Antibody Fv design against a VapC toxin family PIN domain ribonuclease

This site on a VapC family ribonuclease from a Spirochaetota bacterium poses a mixed chemical problem. Hydrophobic helical surface lies beside acidic loops, exposed backbone and several lysines, so a binder has to cover nonpolar groups while finding partners for the polar ones it buries. All structures and outcomes here are computed, with each design judged at its predicted interface, and none is measured.

Target sequence: MNLKYLLDTNILFEPLKATPSSSVMGQIRKKEGECGICSPVWHEILFGMQRLPSSNRKDIVRDYIERVIEPSMQILPYDNHTANIHACLRAESESIGRPLPFVGSQIAAIALVNDLILVTRNTKDFSIFKDLEVENWFLE

Starting Fv: VH: EVQLVESGGGLVKPGGSLKLSCAASGFTFYVKWMSWVRQTPEKRLEWVAMILTDGYTKYYPDSVKGRFTISRDNAKNTLYLQMSSLRSEDTAMYYCARNAGSNRFDYWGQGTLVTVSA VL: DIQMTQSPASQSASLGESVTITCLASQTIGDDLAWYQQKPGKSPQLLIYAADKLHDGVPSRFSGSGSGTKFSFKISSLQAEDFVSYYCQQEYSRSITFGGGTKLEIK

Folding the sequences together gives this model.
């Protein structure tokens, strides 16, 4: 397994934008084969697609998920071991009065147990996770 | 702030055994992959063991496979290397190292010397 | 295993000069290459990862480049503390391997 990067939803959908960031598109191409997503992000993109009304946009999003994302991305699970680590992180943070957001900390736990770099535009949302490497591919 | 402190090195005869320890502090030990890396007298760096956060998934190069066992105690923030059937070519400074981005090492201890000599 | 051939094994230079160190991989490794600095009597310290990204706190006079099989490490405007040893490491495979090292000496 050659995964190095865990991508969030915003990175995944950049190729569908009218004017995609050249920085993001360059990194996606450069890191081909080293990127994955986690099951919470997979849930998020499927929910976002399923809730769209019947339209050309929904068909484009469905095709992109089924023909581009699903075949090309390893989907890392929120499994038993991840849950054990996540529980420890939550309990420790709560004991010092800093409860973690649940979905964000699920993503962080998956990245940590797999020793992956989380790629997100929202780096501030993950700064509480001091041992987590985070990159913003929108910045050069 | 991140500290890795190795211990347990020493002089041992060929065929002997030795157990190294690494005390970790200044980070959340149980969320990090950990490794042992050695440096030979010729100053060559060689990775010798890696253990994932589950404490069960372990990787070794062929040169030490079957002779070395990496382990961790996440409750005690301690990494171990059990070495058996030691050979003269195992003489090296042994570093405890914290993995980053899977296969690189962002923090290293100061090392513990293992000398294998008749 | 992926063999890493690092050159030169040693190099002399003067303060304020620039130097380049090369690392060759025996197969393509994308940009999965790290560079380490090791001062005498100390353990290695990470300088660069992913071929060209500076690790936190590393001065901008250090830079890396390359992809595939050939990689370069450059120090611009050499300072006294830079005359130490440097190692490359492929970070592509779990069978982790290092280059043979380069000792940089003051002329």
């Amino acid at each position: 397994m050659n995964l190095k990067y865990l991508l969030d939803t915003n990175i995944l959908f950049e190729p569908l934008k009218a004017t995609p960031s050249s920085s993001v598109m360059g990194q996606i191409r450069k890191k081909e084969g080293e990127c994955g997503i986690c099951s919470p992000v997979w849930h998020e993109i499927l929910f976002g697609m399923q809730r769209l009304p019947s339209s050309n946009r929904k068909d484009i999003v469905r095709d992109y998920i089924e023909r581009v994302i699903e075949p090309s991305m390893q989907i890392l699970p929120y499994d038993n071991h991840t849950a054990n680590i996540h529980a420890c992180l939550r309990a420790e943070s709560e004991s010092i009065g800093r409860p973690l957001p649940f979905v964000g900390s699920q993503i962080a736990a998956i990245a940590l147990v797999n020793d992956l770099i989380l790629v997100t535009r929202n780096t501030k949302d993950f700064s509480i996770f001091k041992d987590l490497e985070v990159e913003n591919w929108f910045l050069e | 702030e991140v500290q890795l402190v190795e211990s347990g090195g020493g002089l041992v005869k060929p065929g002997g055994s030795l157990k190294l320890s690494c005390a970790a502090s200044g980070f959340t030990f149980y969320v990090k992959w950990m490794s042992w890396v050695r440096q030979t007298p010729e100053k060559r760096l060689e990775w010798v063991a890696m253990i994932l956060t589950d404490g069960y998934t372990k990787y070794y190069p062929d040169s030490v496979k079957g002779r070395f066992t990496i382990s961790r105690d996440n409750a005690k923030n301690t990494l171990y290397l059990q070495m058996s059937s030691l050979r003269s070519e195992d003489t090296a400074m042994y570093y405890c190292a914290r993995n980053a981005g899977s296969n690189r090492f962002d923090y290293w201890g100061q090392g513990t010397l293992v000398t294998v000599s008749a | 295993d992926i063999q890493m051939t690092q050159s030169p094994a040693s190099q002399s230079a003067s303060l304020g000069e620039s130097v380049t160190i090369t690392c060759l991989a025996s197969q393509t490794i994308g940009d999965d290459l790290a560079w380490y600095q090791q001062k005498p009597g100390k353990s290695p310290q990470l300088l660069i990862y992913a071929a060209d990204k500076l690790h936190d706190g590393v001065p901008s006079r250090f830079s890396g480049s390359g992809s595939g099989t050939k990689f370069s490490f450059k120090i611009s405007s050499l300072q006294a503390e830079d005359f130490v040893s440097y190692y490359c490491q492929q970070e592509y495979s779990r069978s982790i391997t290092f280059g043979g090292g380069t000792k940089l000496e003051i002329k």

Numbering runs sequentially along each chain and follows no antibody scheme. Binder residues are labelled heavy or light, and all others belong to the target. Each variant is built on and compared with the running best, initially the starting Fv.

Per the model, changing heavy glycine 101 to lysine, in CDR-H3, probably impairs recognition of the target. The glycine backbone hydrogen-bonds to Glu133, whereas the lysine forms a salt bridge there, packs against Ile117 and bonds to Asp115 through its backbone. However, the pose shifts, and heavy Lys32 and Ser102 both give up interactions with Asp115, which may outweigh the gains.

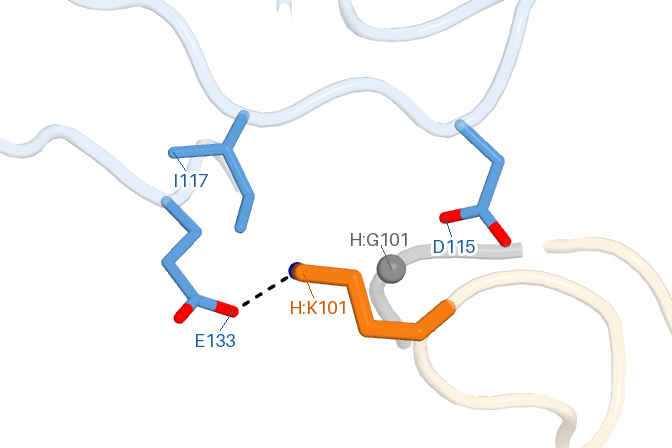
Heavy glycine 101 to lysine near Asp115, Ile117 and Glu133, with the old side chain gray, the new one orange and target residues blue. Throughout, dashed lines are the polar contacts of just the one model drawn; the discussion ignores those that don't recur across predictions.

The predicted effect of heavy lysine 32 to aspartate, in CDR-H1, is to weaken binding greatly. The lysine pairs with Asp115, and the variant cannot be placed reliably on the target. A carboxylate so near Asp115 and Asp131 is probably repelled.

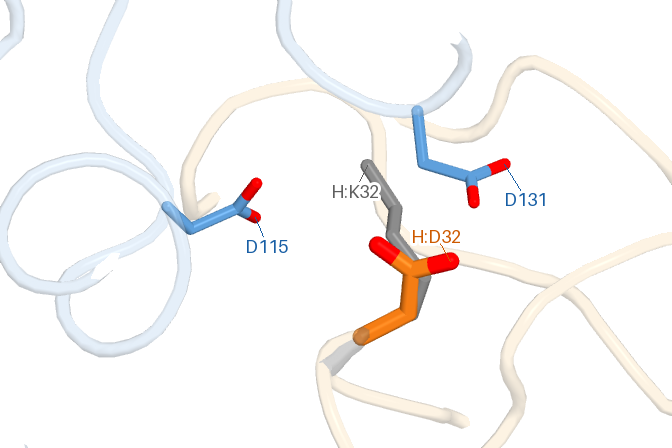
Heavy lysine 32 to aspartate, overlaid on the earlier pose, with Asp115 and Asp131.

Heavy aspartate 54 to valine with heavy serine 102 to tyrosine is expected to weaken binding sharply. The aspartate, in CDR-H2, rests against His81, while the serine hydrogen-bonds to Asp115. No dependable pose emerges. Tyrosine may crowd the target's loop, but either substitution could be responsible.

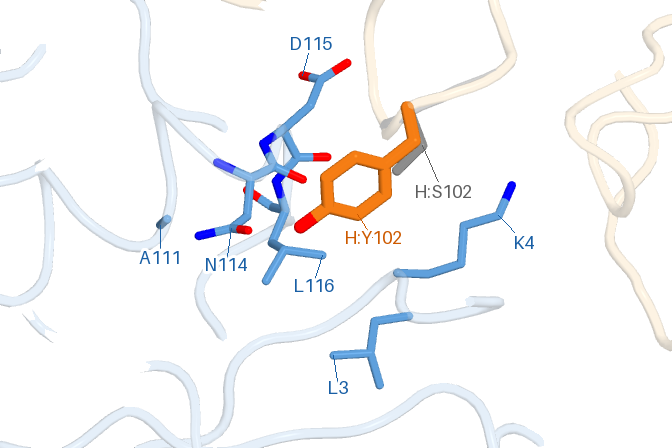
Heavy serine 102 to tyrosine, overlaid on the earlier pose, with Leu3, Lys4, Asn114 and Asp115.

Binding-wise, the variant combining heavy tyrosine 30 to aspartate and light aspartate 31 to glutamate is predicted to be severely impaired. The tyrosine, in CDR-H1, lies against Ile85, Cys88 and Glu92, and the light aspartate, in CDR-L1, pairs with Lys30 and Lys31. The variant's placement is uncertain. Trading an aromatic ring for an acid beside Glu92 looks the harsher change, though it is not isolated.

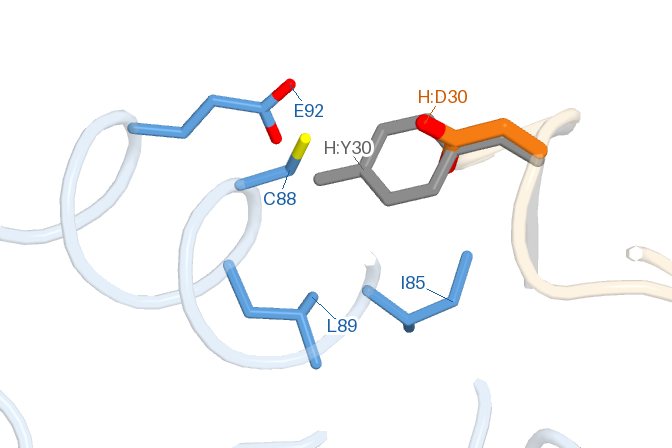
Heavy tyrosine 30 to aspartate, overlaid on the earlier pose, with Ile85, Cys88, Leu89 and Glu92.

With heavy serine 102 to glutamine installed, the Fv is predicted to be a superior binder. Glutamine keeps the serine's main-chain bonds to Asp115, packs against that residue and hydrogen-bonds to the backbone of Leu3 and Asn114. Its longer, neutral side chain apparently reaches groups that serine leaves unused. This variant becomes the running best.

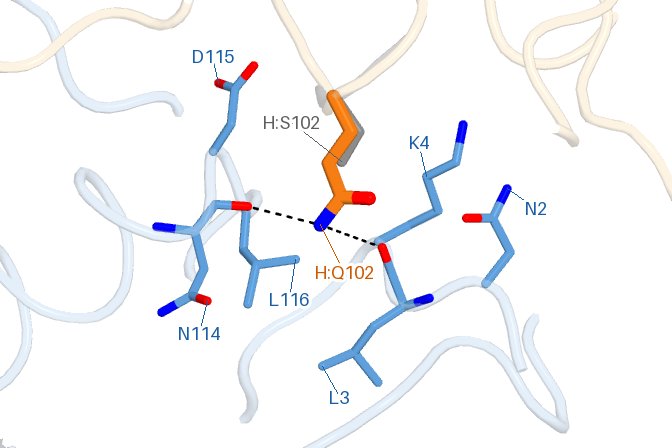
Heavy serine 102 to glutamine among Asn2, Leu3, Lys4, Asn114, Asp115 and Leu116.

The variant pairing heavy tyrosine 30 to glutamate with heavy tryptophan 33 to tyrosine shows much reduced binding in the model. The tryptophan, also in CDR-H1, bonds to the Val113 backbone and covers Asn114 and Asp115. With no credible pose, the cause is open: the acid may be repelled by Glu92, or the smaller ring may not replace the indole.

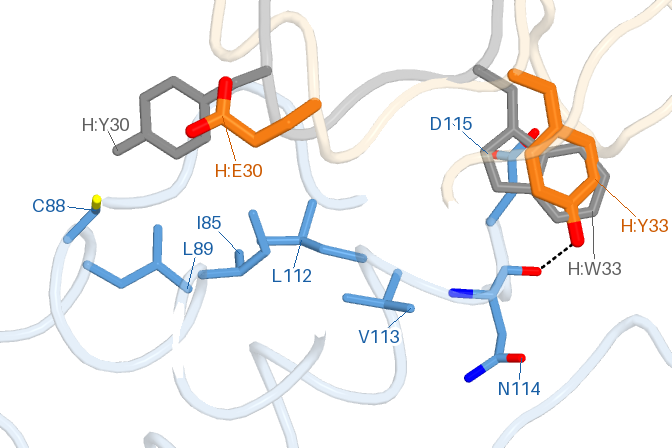
Heavy tyrosine 30 to glutamate and tryptophan 33 to tyrosine, with Ile85, Cys88, Leu89 and Leu112 through Asp115.

Per the model, heavy threonine 53 to proline with light lysine 53 to arginine probably impairs recognition severely. The threonine, in CDR-H2, hydrogen-bonds to His81, whereas proline only grazes Val113. In CDR-L2, arginine keeps the lysine's salt bridge to Glu135 and its unfavorable closeness to Lys31. Elsewhere, heavy Lys32 and light Asp52 lose their salt bridges. Proline is the likelier cause, since it removes a hydroxyl and constrains the loop.

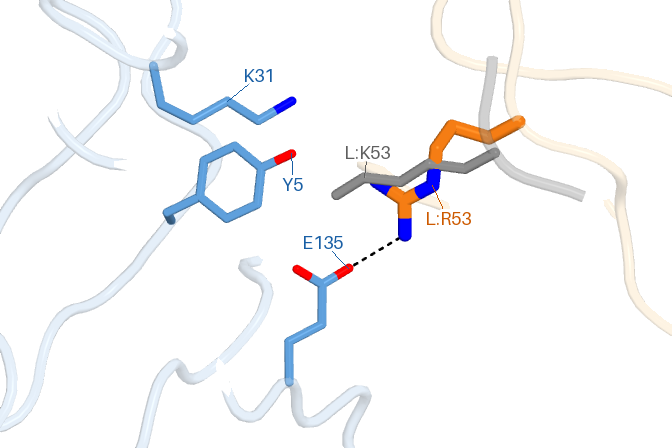
Light lysine 53 to arginine with Tyr5, Lys31 and Glu135.

What heavy tyrosine 30 to aspartate and heavy arginine 104 to lysine together do to predicted binding is weaken it greatly. The arginine, in CDR-H3, pairs with Glu133, and lysine preserves its charge, yet no trustworthy pose results. Suspicion again falls on the acid at heavy position 30, though it is always accompanied by another substitution.

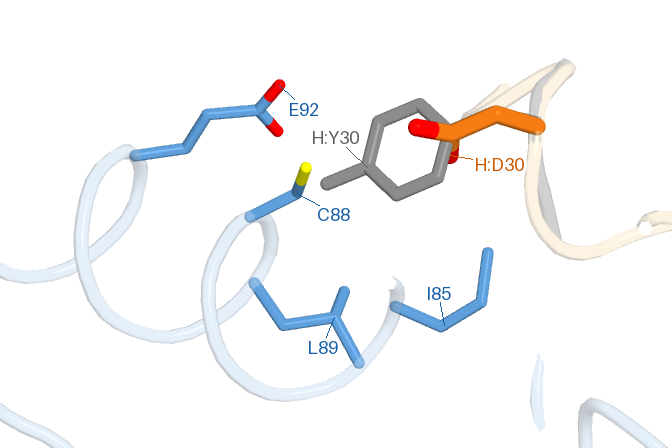
Heavy tyrosine 30 to aspartate, overlaid on the earlier pose, beside Ile85, Cys88, Leu89 and Glu92.

Heavy glycine 101 to glutamine is expected to leave binding about as it is. In the running best, the glycine backbone bonds to Lys4. Glutamine instead bonds to Asp115 through its backbone and packs against Ile117 and Glu133. As with lysine, heavy positions 32 and 102 lose interactions with Asp115, so gains and losses seem to cancel. The glycine stays.

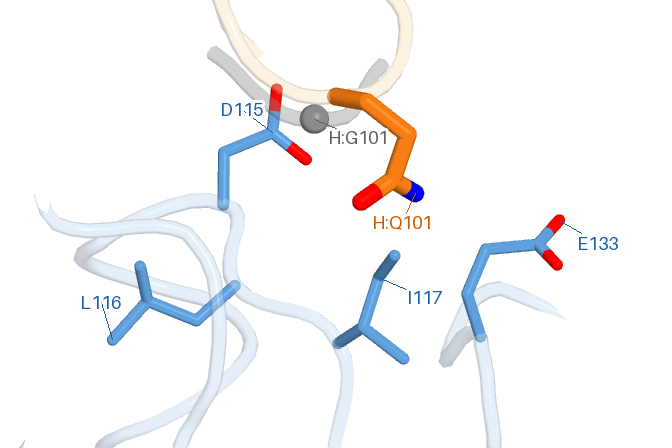
Heavy glycine 101 to glutamine with Asp115, Leu116, Ile117 and Glu133.

Binding-wise, the variant with heavy alanine 100 to valine and heavy glutamine 102 to serine is modelled as impaired. Valine packs against Glu133, which alanine hardly reaches. Serine bonds to Leu3 and Asp115 but lacks glutamine's bond to Asn114 and its packing on Asp115. Undoing the earlier gain plausibly explains the decline, leaving valine's own effect unclear.

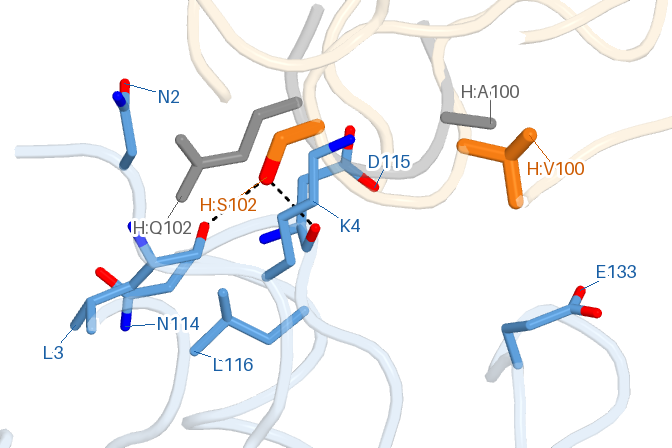
Heavy alanine 100 to valine and glutamine 102 to serine, with Leu3, Lys4, Asn114, Asp115 and Glu133.

With heavy glutamine 102 to valine installed, the Fv is predicted to be a far inferior binder. The model finds no convincing placement. Valine branches close to the main chain and cannot make the side-chain hydrogen bonds that glutamine and serine offer, which probably suits this polar spot poorly.

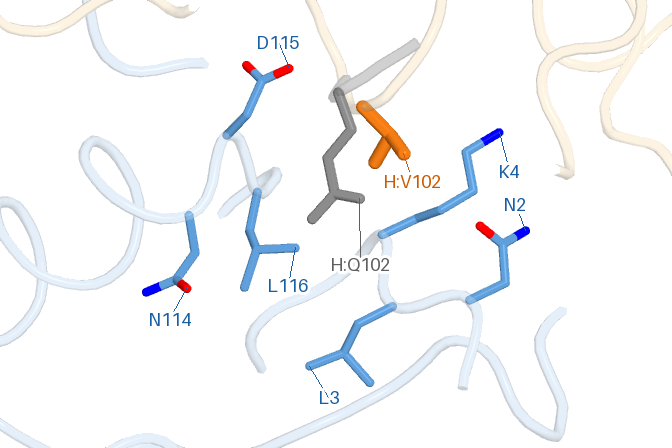
Heavy glutamine 102 to valine with Asn2, Leu3, Lys4, Asn114, Asp115 and Leu116.

The variant carrying heavy tryptophan 33 to glycine and heavy arginine 98 to lysine shows reduced computed binding. The tryptophan's hold on Val113 through Asp115 disappears, as does the arginine's salt bridge to Asp131, and neither replacement makes a stable contact. The pose shifts and heavy Gln102 loses its main-chain bonds to Asp115. Either substitution could contribute.

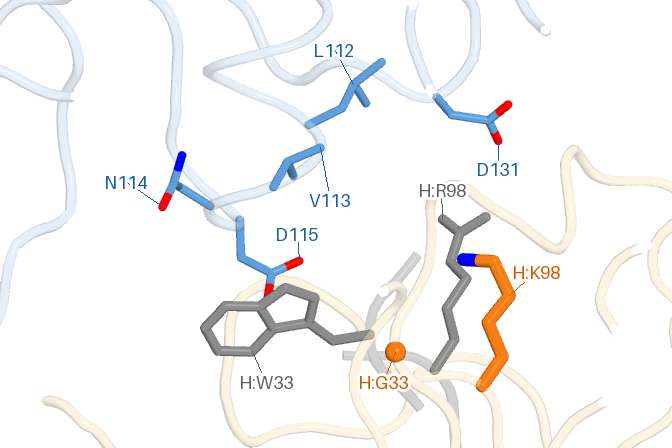
Heavy tryptophan 33 to glycine and arginine 98 to lysine, with Leu112 through Asp115 and Asp131.

Per the model, heavy threonine 53 to isoleucine with light aspartate 31 to tryptophan probably harms recognition greatly. Isoleucine lacks the hydroxyl that bonds to His81, and tryptophan lacks the charge that pairs with Lys31. Without a reliable pose, these losses cannot be weighed against each other.

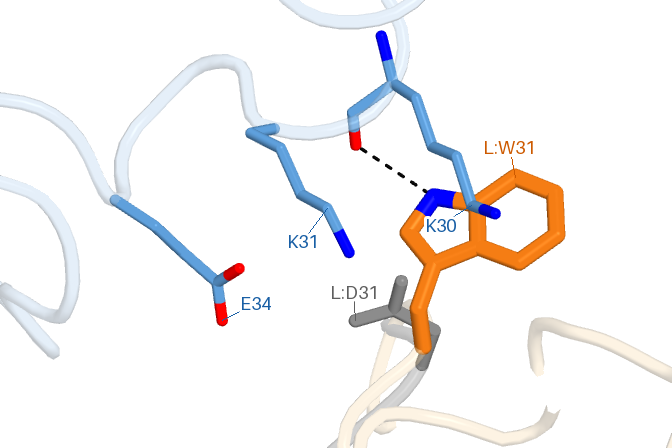
Light aspartate 31 to tryptophan with Lys30, Lys31 and Glu34.

What heavy alanine 100 to serine and heavy glycine 101 to asparagine together do to predicted binding is strengthen it greatly. Serine turns a marginal contact into a hydrogen bond with Glu133. Asparagine keeps glycine's backbone bond to Lys4, adds others to Asp115 and Glu133, reaches the backbone of Lys4 and Asp115 with its amide, and packs against Lys4 and Ile117. A short amide may fit better than lysine or glutamine, but the credit belongs to the pair, and both are kept.

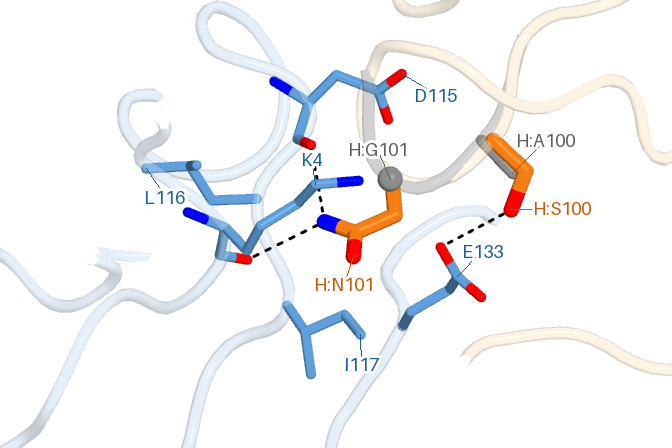
Heavy alanine 100 to serine and glycine 101 to asparagine, with Lys4, Asp115, Leu116, Ile117 and Glu133.

This variant is the best overall, predicted to bind far better than the start, with a confidently modelled interface. It carries heavy Ser100, Asn101 and Gln102.

Final Fv: VH: EVQLVESGGGLVKPGGSLKLSCAASGFTFYVKWMSWVRQTPEKRLEWVAMILTDGYTKYYPDSVKGRFTISRDNAKNTLYLQMSSLRSEDTAMYYCARNSNQNRFDYWGQGTLVTVSA VL: DIQMTQSPASQSASLGESVTITCLASQTIGDDLAWYQQKPGKSPQLLIYAADKLHDGVPSRFSGSGSGTKFSFKISSLQAEDFVSYYCQQEYSRSITFGGGTKLEIK

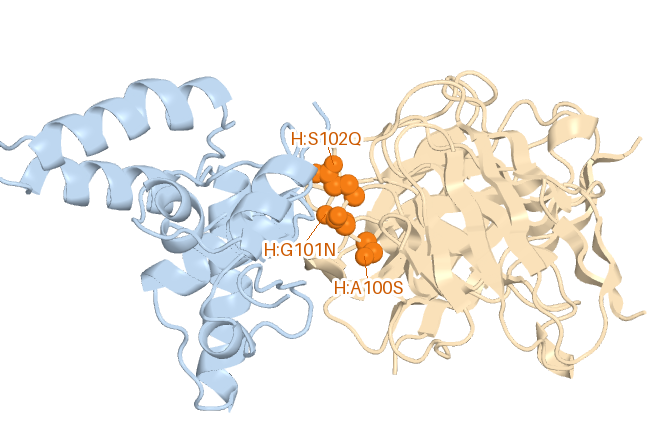
The final complex, with the target pale blue, the binder pale orange and side chains that differ from the start as orange spheres.

The predictions favor neutral hydrogen-bonding side chains in CDR-H3: glutamine at heavy 102 for the backbone of Leu3 and Asn114, and serine with asparagine at heavy 100 and 101 for Glu133, Lys4 and Asp115. They also favor retaining heavy Tyr30 on the helix around Cys88, heavy Trp33 over Asn114, heavy Thr53 and Asp54 at His81, and light Asp31 by Lys30 and Lys31, although that evidence comes only from paired substitutions. Heavy Thr28 at Asp131 and light Glu91 at Lys4 persist but are untested.

The predictions disfavor aspartate at heavy 32, lysine at heavy 101, valine at heavy 102 and, less certainly, acids at heavy 30 and nonpolar residues at heavy 53. Salt bridges alone are a poor guide, since the best design lacks those first made by heavy Lys32, Arg98 and Arg104. Well-placed hydrogen bonds to the target's loops appear to matter more.